# Reshaping a nanobody's interface with HisIE

The target is the bacterial histidine biosynthesis bifunctional protein HisIE.

Target sequence: MTNYKIDFSKGLVPAILQDNQTKQVLMLGYMNQEAFDKTIEDGVVCFYSRSKQRLWTKGETSGHTQRVKDIHVDCDNDTILIDVIPNGPTCHTGSPKLF

Starting nanobody, numbered sequentially along the chain: QVQLVESGGGLVQAGGSLRLSCAVSGRVSFYGPVGWFRQAPGKEREFVATIRWSNGKTLYADSVKGRFTISRDTAKNMVFLQMNSLKIEDTALYYCAVPDTVLGKGQYNPNYFDYWGQGTQVTVSS

The predicted pose of the binder on its target:
């Protein structure tokens, strides 16, 4: 098993969530190293909020967390794609932007 | 698809050591854990240890802390369990397992692991 190291040295890294079954792009968020490490540790998606300057776990209030199926990093190590299994109803929750 | 093959089990005297191996093939998440579980006759399958492929973080059952060491070789897709200071109560069928997700919390629960090997028998005698 090999994987490319994600480069957080230039700031936040965009992370795209994709539904593992439908392949629909669900949302775009941003991560620093701490948010990425917490995503791995918890097995659910955690972003860094620029406006609130803190971590936030997607769905932490609603309970509609995004369980991580797998994680992919592009060849330039500057974008993260996360295959997720959405928890809860089919509605997409709380995205600040869909792009 | 995903296959796990355990090896290294056997008969050993109390206080002795064994090293178990698990060869993992097929597609598993680099960011997920791989674990060892065990089942003694008449008992439920219980957690022994996990290691996460990507960062090497480990978890251990309290009953094996200080005696067992889990390790991995990411290049060979192998996981190992070094078992030292073996006790009669360590006698069990030892399984390796992986989940179908990254799996964060709940690594102690065998129900959250999706792929299992056939097991390798460890028998500790007095």
């Amino acid at each position: 098993m090999t994987n490319y190291k994600i480069d957080f040295s230039k700031g936040l890294v965009p992370a795209i969530l994709q539904d593992n079954q439908t392949k629909q792009v669900l949302m775009l968020g941003y991560m620093n190293q701490e948010a990425f490490d917490k995503t791995i540790e918890d097995g659910v998606v955690c972003f860094y909020s620029r406006s609130k300057q803190r971590l936030w776990t997607k769905g932490e209030t609603s309970g509609h967390t995004q369980r991580v199926k797998d994680i992919h990093v592009d060849c330039d190590n500057d974008t993260i794609l996360i295959d997720v299994i959405p928890n809860g109803p089919t509605c997409h929750t709380g995205s600040p932007k869909l792009f | 698809q995903v296959q796990l093959v355990e090896s290294g089990g056997g008969l050993v005297q109390a206080g002795g050591s064994l090293r178990l191996s698990c060869a993992v093939s097929g597609r598993v998440s680099f960011y997920g854990p791989v674990g060892w579980f065990r089942q003694a006759p008449g008992k439920e399958r219980e957690f022994v240890a996990t290691i996460r492929w990507s960062n090497g973080k480990t978890l251990y059952a309290d009953s094996v802390k200080g005696r067992f060491t889990i390790s991995r070789d990411t290049a060979k897709n192998m996981v190992f369990l070094q078992m030292n200071s073996l006790k009669i109560e360590d006698t069990a069928l030892y399984y390796c397992a992986v989940p179908d997700t990254v799996l964060g919390k709940g690594q102690y629960n065998p129900n959250y692991f999706d792929y299992w090997g056939q097991g390798t028998q460890v028998t500790v005698s007095s």

Every structure and binding outcome here comes from computation rather than measurement.

## CDR3 and the surface around target Val68

The first variant makes the binder substitutions D100Y and V102I. Asp100 forms a salt bridge and a backbone hydrogen bond with target Lys69, while Val102 rests against target Ile40 and Val68 and pairs backbones with the latter. Once both change, binding is expected to increase.

Tyr100 lies against target Lys69 and Ile85 and hydrogen-bonds to target Asn20. Ile102 keeps valine's contacts and also reaches target Gly43. Broader packing probably outweighs the lost salt bridge, though neither substitution can be credited alone. This variant becomes the running best.

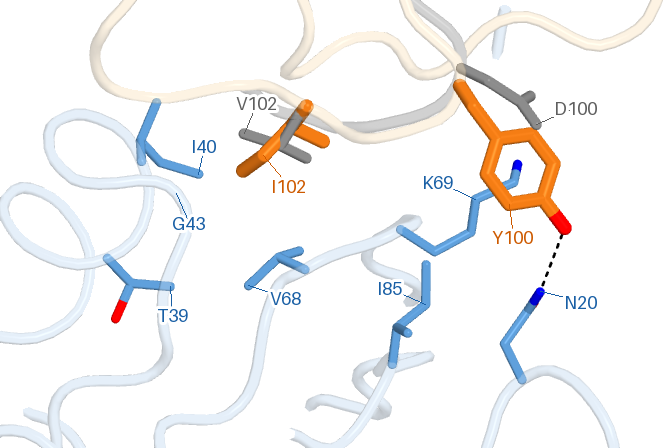
D100Y and V102I near target Asn20, Ile40 and Lys69, with old side chains gray, new ones orange and target residues blue. The close-ups each come from a single predicted structure, whose polar contacts are dashed; the text goes by what most predictions agree on, which may be fewer bonds.

Next come Y31R in CDR1 and L103V in CDR3. Tyr31 contacts target Phe36, Ile40 and Ile71 and hydrogen-bonds to the backbone of target Tyr4; Leu103 only grazes target Gly43. Adding these substitutions should make binding much weaker. No reliable pose emerges, but arginine's charge plausibly suits this hydrophobic patch poorly.

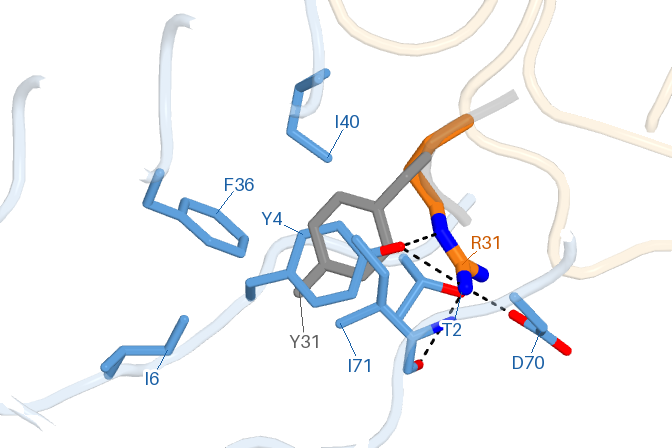
Y31R among target Tyr4, Phe36, Ile40 and Ile71.

R27F changes a CDR1 arginine with no persistent target contact, and I102T changes the isoleucine against target Ile40, Gly43 and Val68. Bearing both, the nanobody is predicted to bind less strongly.

Phe27 finds no lasting partner either. Thr102 adds a hydrogen bond to the backbone of target Val68 but loses target Ile40 and Gly43, suggesting that nonpolar bulk is worth more here than another polar contact.

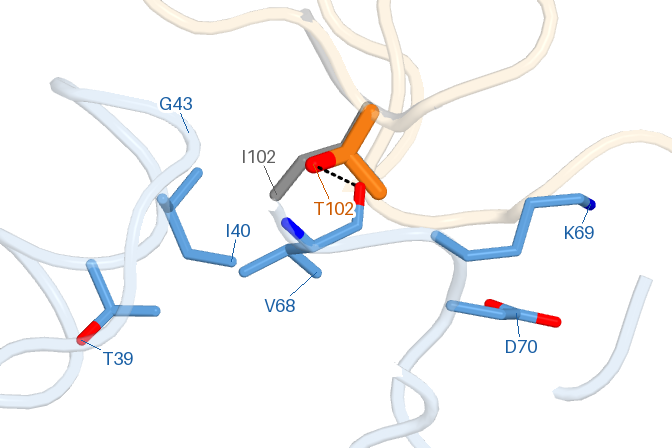
I102T beside target Ile40, Gly43 and Val68.

## CDR1 and the strand around target Asp70

The next variant combines R27I, S29E and S54R. Arg27 has no stable partner, Ser29 hydrogen-bonds to target Asp70, and Ser54 in CDR2 brushes target Ile40. This variant is predicted to engage the target far less strongly than the running best. Its placement is uncertain, although repulsion between binder Glu29 and target Asp70 is a reasonable suspicion.

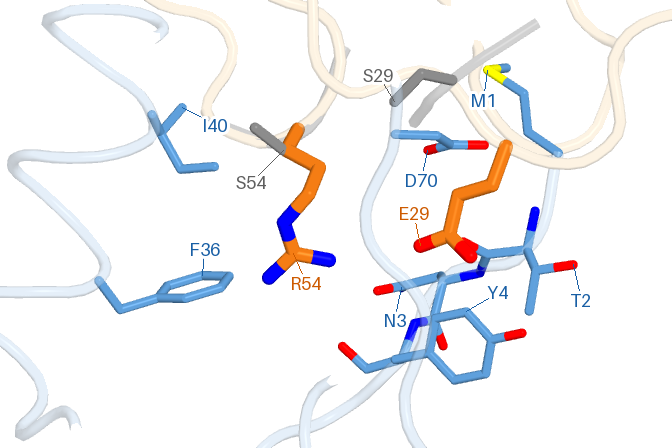
S29E and S54R laid onto the earlier pose, near target Ile40 and Asp70.

V28P, F30K and Y31W all fall in CDR1. Val28 touches target Met1, Phe30 covers target Met1 through Asn3, and Tyr31 sits on target Phe36, Ile40 and Ile71. With these substitutions, the binder is predicted to grip better.

The pose shifts. Trp31 keeps tyrosine's packing partners, extends across target Tyr4 and Val73, and hydrogen-bonds to the backbone of target Ile71. The loop's own backbone now bonds to target Tyr4, Lys69 and Asp70. The larger ring and these bonds probably outweigh a lost salt bridge between binder Lys57 and target Glu41. All three substitutions join the running best.

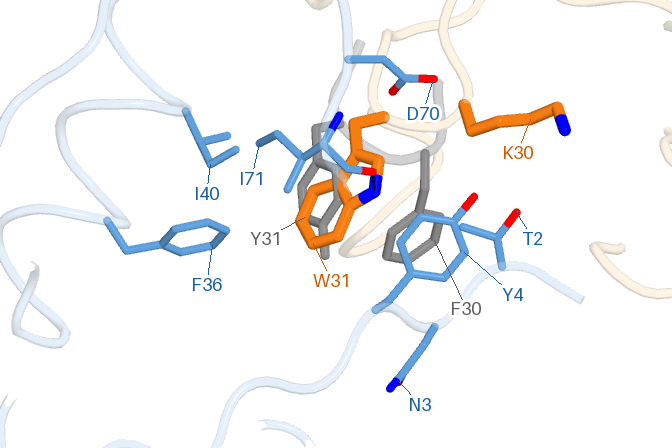
Y31W and F30K with target Tyr4, Phe36, Asp70 and Ile71.

## The target helix and its neighboring strands

I102E and G104Y alter CDR3, where Ile102 nestles against target Ile40, Gly43 and Val68, and Gly104 skims target Ile40 through Gly43. Introducing them sharply lowers predicted affinity. With no dependable pose, the cause is conjecture: glutamate may bury a charge, and tyrosine may crowd the end of the helix.

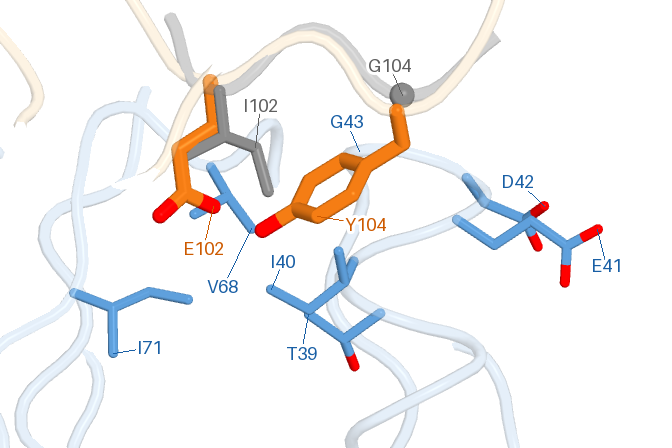
I102E and G104Y laid onto the earlier pose, by target Ile40, Gly43 and Val68.

W31S, Y100E and K105H come together. Trp31 covers the target's hydrophobic patch, Tyr100 leans on target Lys69 and Ile85, and Lys105 forms a salt bridge with target Asp42. Once all three change, binding is expected to fall far below the running best. The model cannot place this binder confidently, but removing two aromatic rings and a positive charge likely weakens several anchors at once.

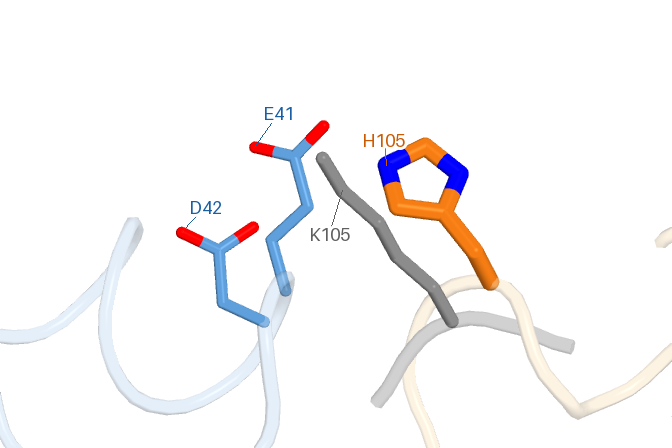
K105H laid onto the earlier pose, beside target Glu41 and Asp42.

K30L replaces a lysine whose backbone bonds to target Tyr4 and Asp70, while I102F replaces the isoleucine between target Ile40 and Val68. Adding the pair should make binding much weaker. The new contacts are unresolved; one possibility is that a rigid phenyl ring overfills the space that isoleucine occupies.

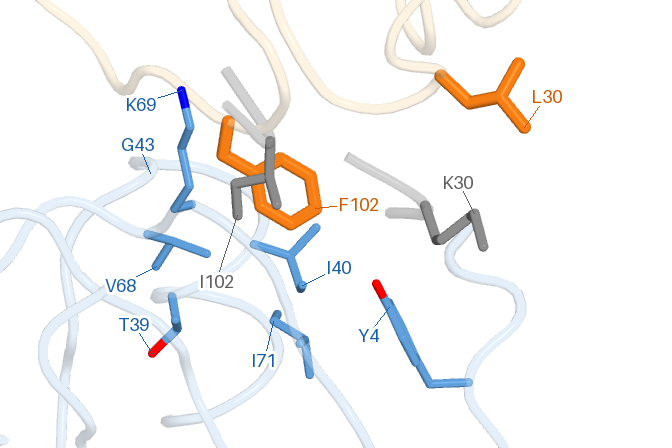
I102F and K30L near target Tyr4, Ile40 and Val68.

W31Y restores the original ring on the target's hydrophobic patch, and T101S trims a threonine resting on target Lys69. Bearing both, the nanobody is predicted to bind far less strongly.

Ser101 still touches target Lys69, but Tyr31 lacks tryptophan's contacts with target Phe36 and Val73 and its hydrogen bond to target Ile71. Reduced coverage seems the likelier cause, and a new salt bridge from binder Lys30 to target Asp70 does not compensate.

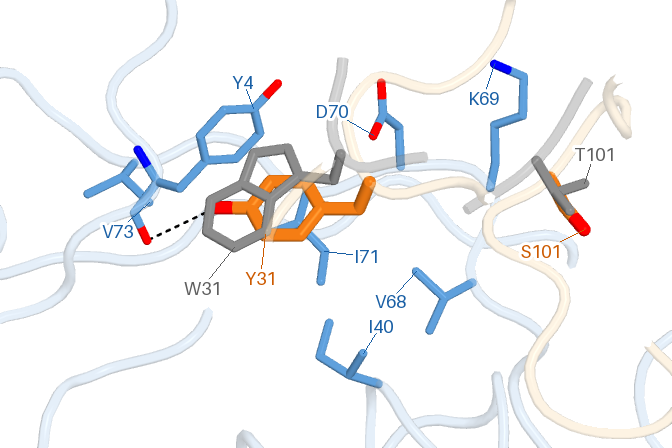
W31Y and T101S with target Tyr4, Lys69, Ile71 and Val73.

## CDR2 and the adjoining loops

R52Q, Y100R and K105R affect separate contacts: Arg52 with target Ile40, Tyr100 with target Asn20, Lys69 and Ile85, and Lys105 with target Glu41 and Asp42. This variant is expected to engage the target much less strongly than the running best. No trustworthy pose is available, though binder Arg100 would plausibly lose the ring's packing while bringing a like charge toward target Lys69.

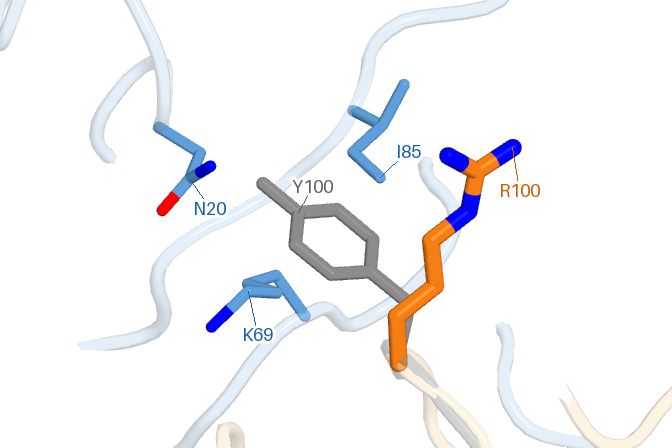
Y100R laid onto the earlier pose, near target Asn20, Lys69 and Ile85.

K30R and R52E change the lysine bonded through its backbone to target Tyr4 and Asp70, and the arginine lying on target Ile40. With both, the modelled grip is far worse.

Arg30 gains a salt bridge to target Asp70 and a hydrogen bond to target His72. However, Glu52 makes no lasting contact, binder Trp31 leaves target Val73, and binder Lys105 loses its salt bridge. Glutamate may be unwelcome near the acidic end of the target helix.

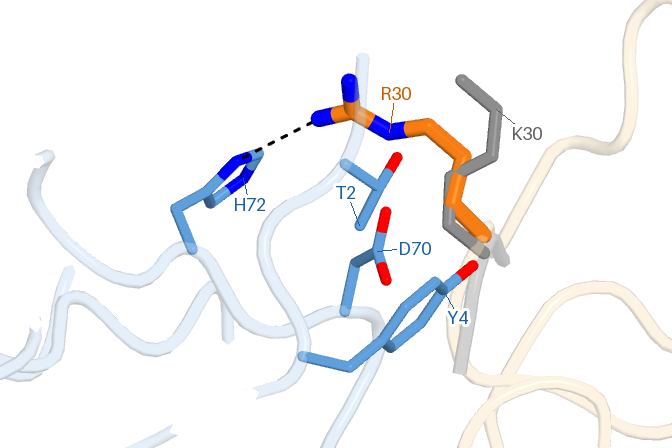
K30R beside target Tyr4, Asp70 and His72.

W53M and S54V replace CDR2 neighbors that both rest on target Tyr4. Introducing them greatly lowers predicted affinity.

Both new residues form backbone hydrogen bonds with target Asn3, and Val54 touches target Tyr4 and Ile40. Yet the pose moves, and binder Trp31 loses target Phe36 and Ile40. The local gains appear to come at the expense of more valuable packing.

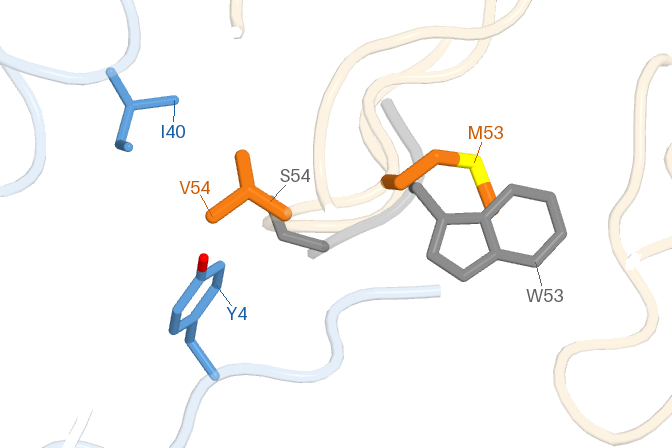
S54V and W53M near target Tyr4 and Ile40.

## The loops that meet at target Lys69

P28G and K30T alter residues that bind through their backbones, Pro28 to target Lys69 and Lys30 to target Tyr4 and Asp70. Once both change, binding is expected to decrease steeply.

Thr30 keeps those bonds and adds contacts with target Thr2 and Asp70, but Gly28 scarcely reaches target Lys69, and binder Trp53 leaves target Tyr4. Proline restricts backbone rotation, so replacing it may loosen the loop.

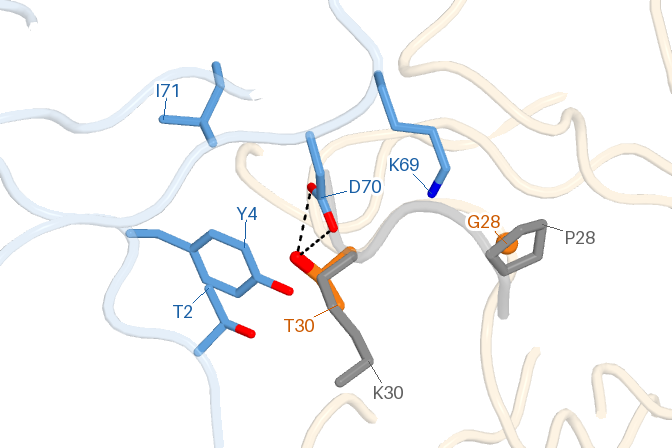
K30T and P28G with target Thr2, Tyr4, Lys69 and Asp70.

S29T changes a serine hydrogen-bonded to target Lys69 and Asp70, while Y100E changes the tyrosine spanning target Asn20, Lys69 and Ile85. Adding them should weaken binding greatly.

Glu100 forms a salt bridge with target Lys69 but gives up the other two partners. Thr29 still bonds to target Asp70, whereas the backbones of binder Lys30 and Trp31 no longer do. Either loss could explain the result.

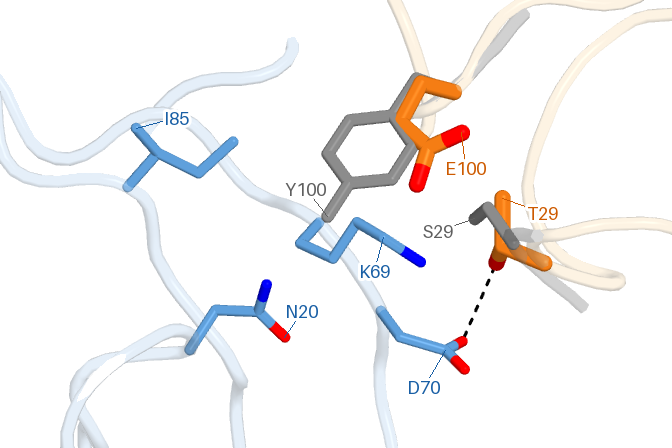
Y100E and S29T near target Asn20, Lys69, Asp70 and Ile85.

Another variant carries P28Y, K30N and G104L. Pro28 and Lys30 make backbone bonds to the target strand, and Gly104 lightly touches the end of the target helix. Bearing these substitutions, the nanobody is predicted to bind much less strongly. Its pose is unsettled, leaving a looser CDR1 and crowding by binder Leu104 as possibilities only.

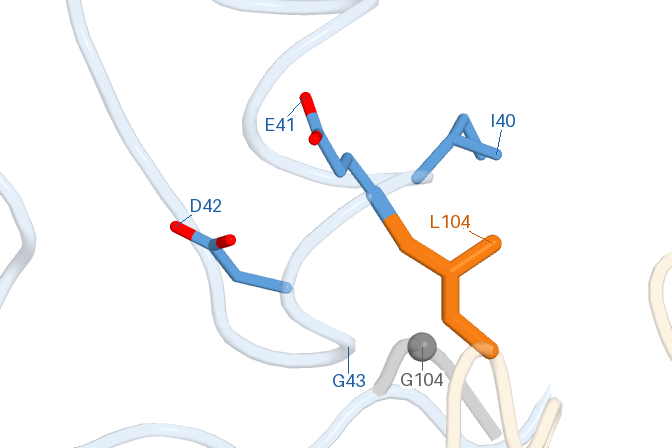
G104L beside target Ile40, Glu41, Asp42 and Gly43.

P28I and W31Y replace the proline bonded to target Lys69 and the tryptophan on the target's hydrophobic patch. This variant is predicted to engage the target far less strongly than the running best.

In a shifted pose, Tyr31 retains most of the packing but loses target Val73 and tryptophan's hydrogen bonds. Ile28 disengages, and binder Lys30 loses its backbone bonds. The ring and the loop's shape probably support each other.

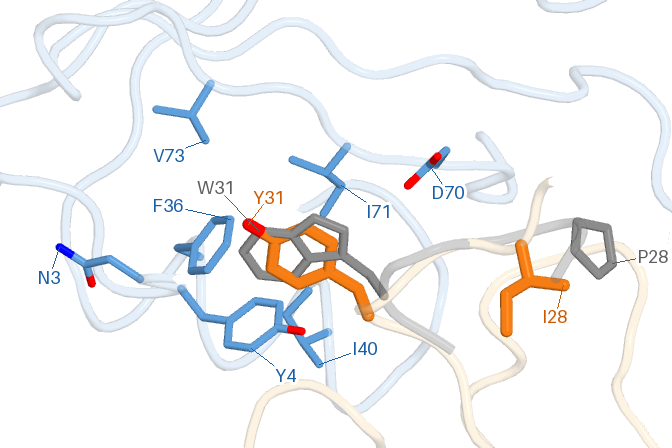
W31Y and P28I with target Tyr4, Phe36, Ile71 and Val73.

P28T and T101I change two binder residues that meet target Lys69, the proline by a backbone bond and the threonine by packing. Introducing them markedly lowers predicted affinity.

Ile101 contacts target Arg67 instead, Thr28 has no stable partner, and binder Lys30 and Trp31 lose their backbone bonds to target Asp70. This again suggests a structural role for proline, although its effect is never isolated.

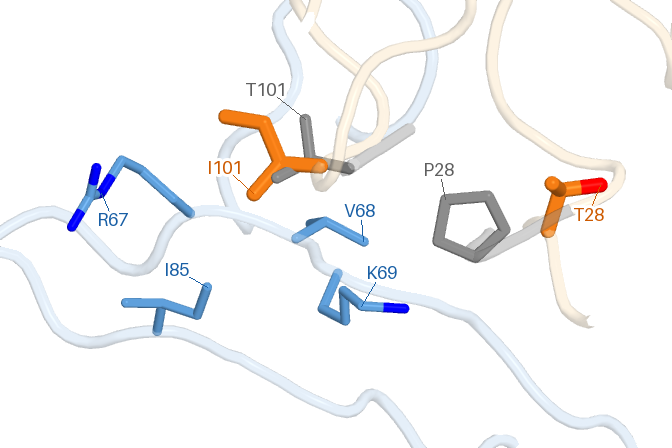
T101I and P28T near target Arg67, Val68, Lys69 and Ile85.

## The whole interface

The best design carries V28P, F30K, Y31W, D100Y and V102I. Its interface is modelled with confidence, and it is predicted to bind far better than the starting nanobody.

Final sequence: QVQLVESGGGLVQAGGSLRLSCAVSGRPSKWGPVGWFRQAPGKEREFVATIRWSNGKTLYADSVKGRFTISRDTAKNMVFLQMNSLKIEDTALYYCAVPYTILGKGQYNPNYFDYWGQGTQVTVSS

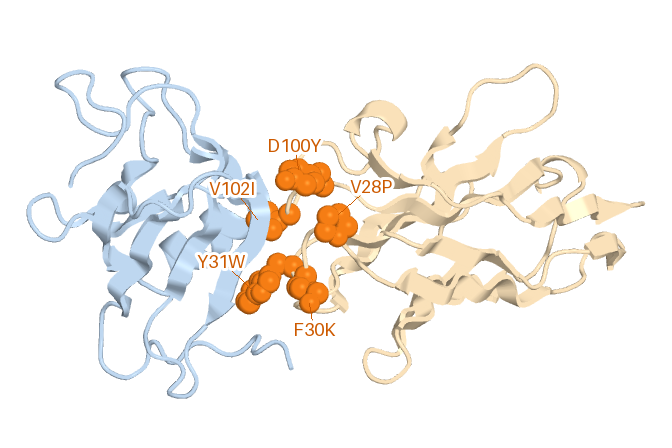
The final complex, with the target pale blue, the binder pale orange and side chains changed from the start as orange spheres.

The predictions favor tryptophan at binder position 31, covering target Tyr4, Phe36, Ile40, Ile71 and Val73. Beside it, binder Pro28, Ser29 and Lys30 hold CDR1 against target Lys69 and Asp70, largely through backbone hydrogen bonds. In CDR3, they favor tyrosine at 100, spanning target Asn20, Lys69 and Ile85, and a medium-sized, branched hydrophobe at 102, against target Ile40 and Val68. Binder Arg52, Trp53, Ser54 and Thr101 add supporting packing, while Lys105 offers a positive charge to target Asp42.

They disfavor small or charged side chains at binder position 31, charges at 100, polar or oversized groups at 102, bulk at 104, and replacement of Pro28. Because the substitutions always come in groups, these preferences are inferences. Overall, the predictions favor preserving hydrophobic packing and backbone hydrogen bonds over trading them for new salt bridges.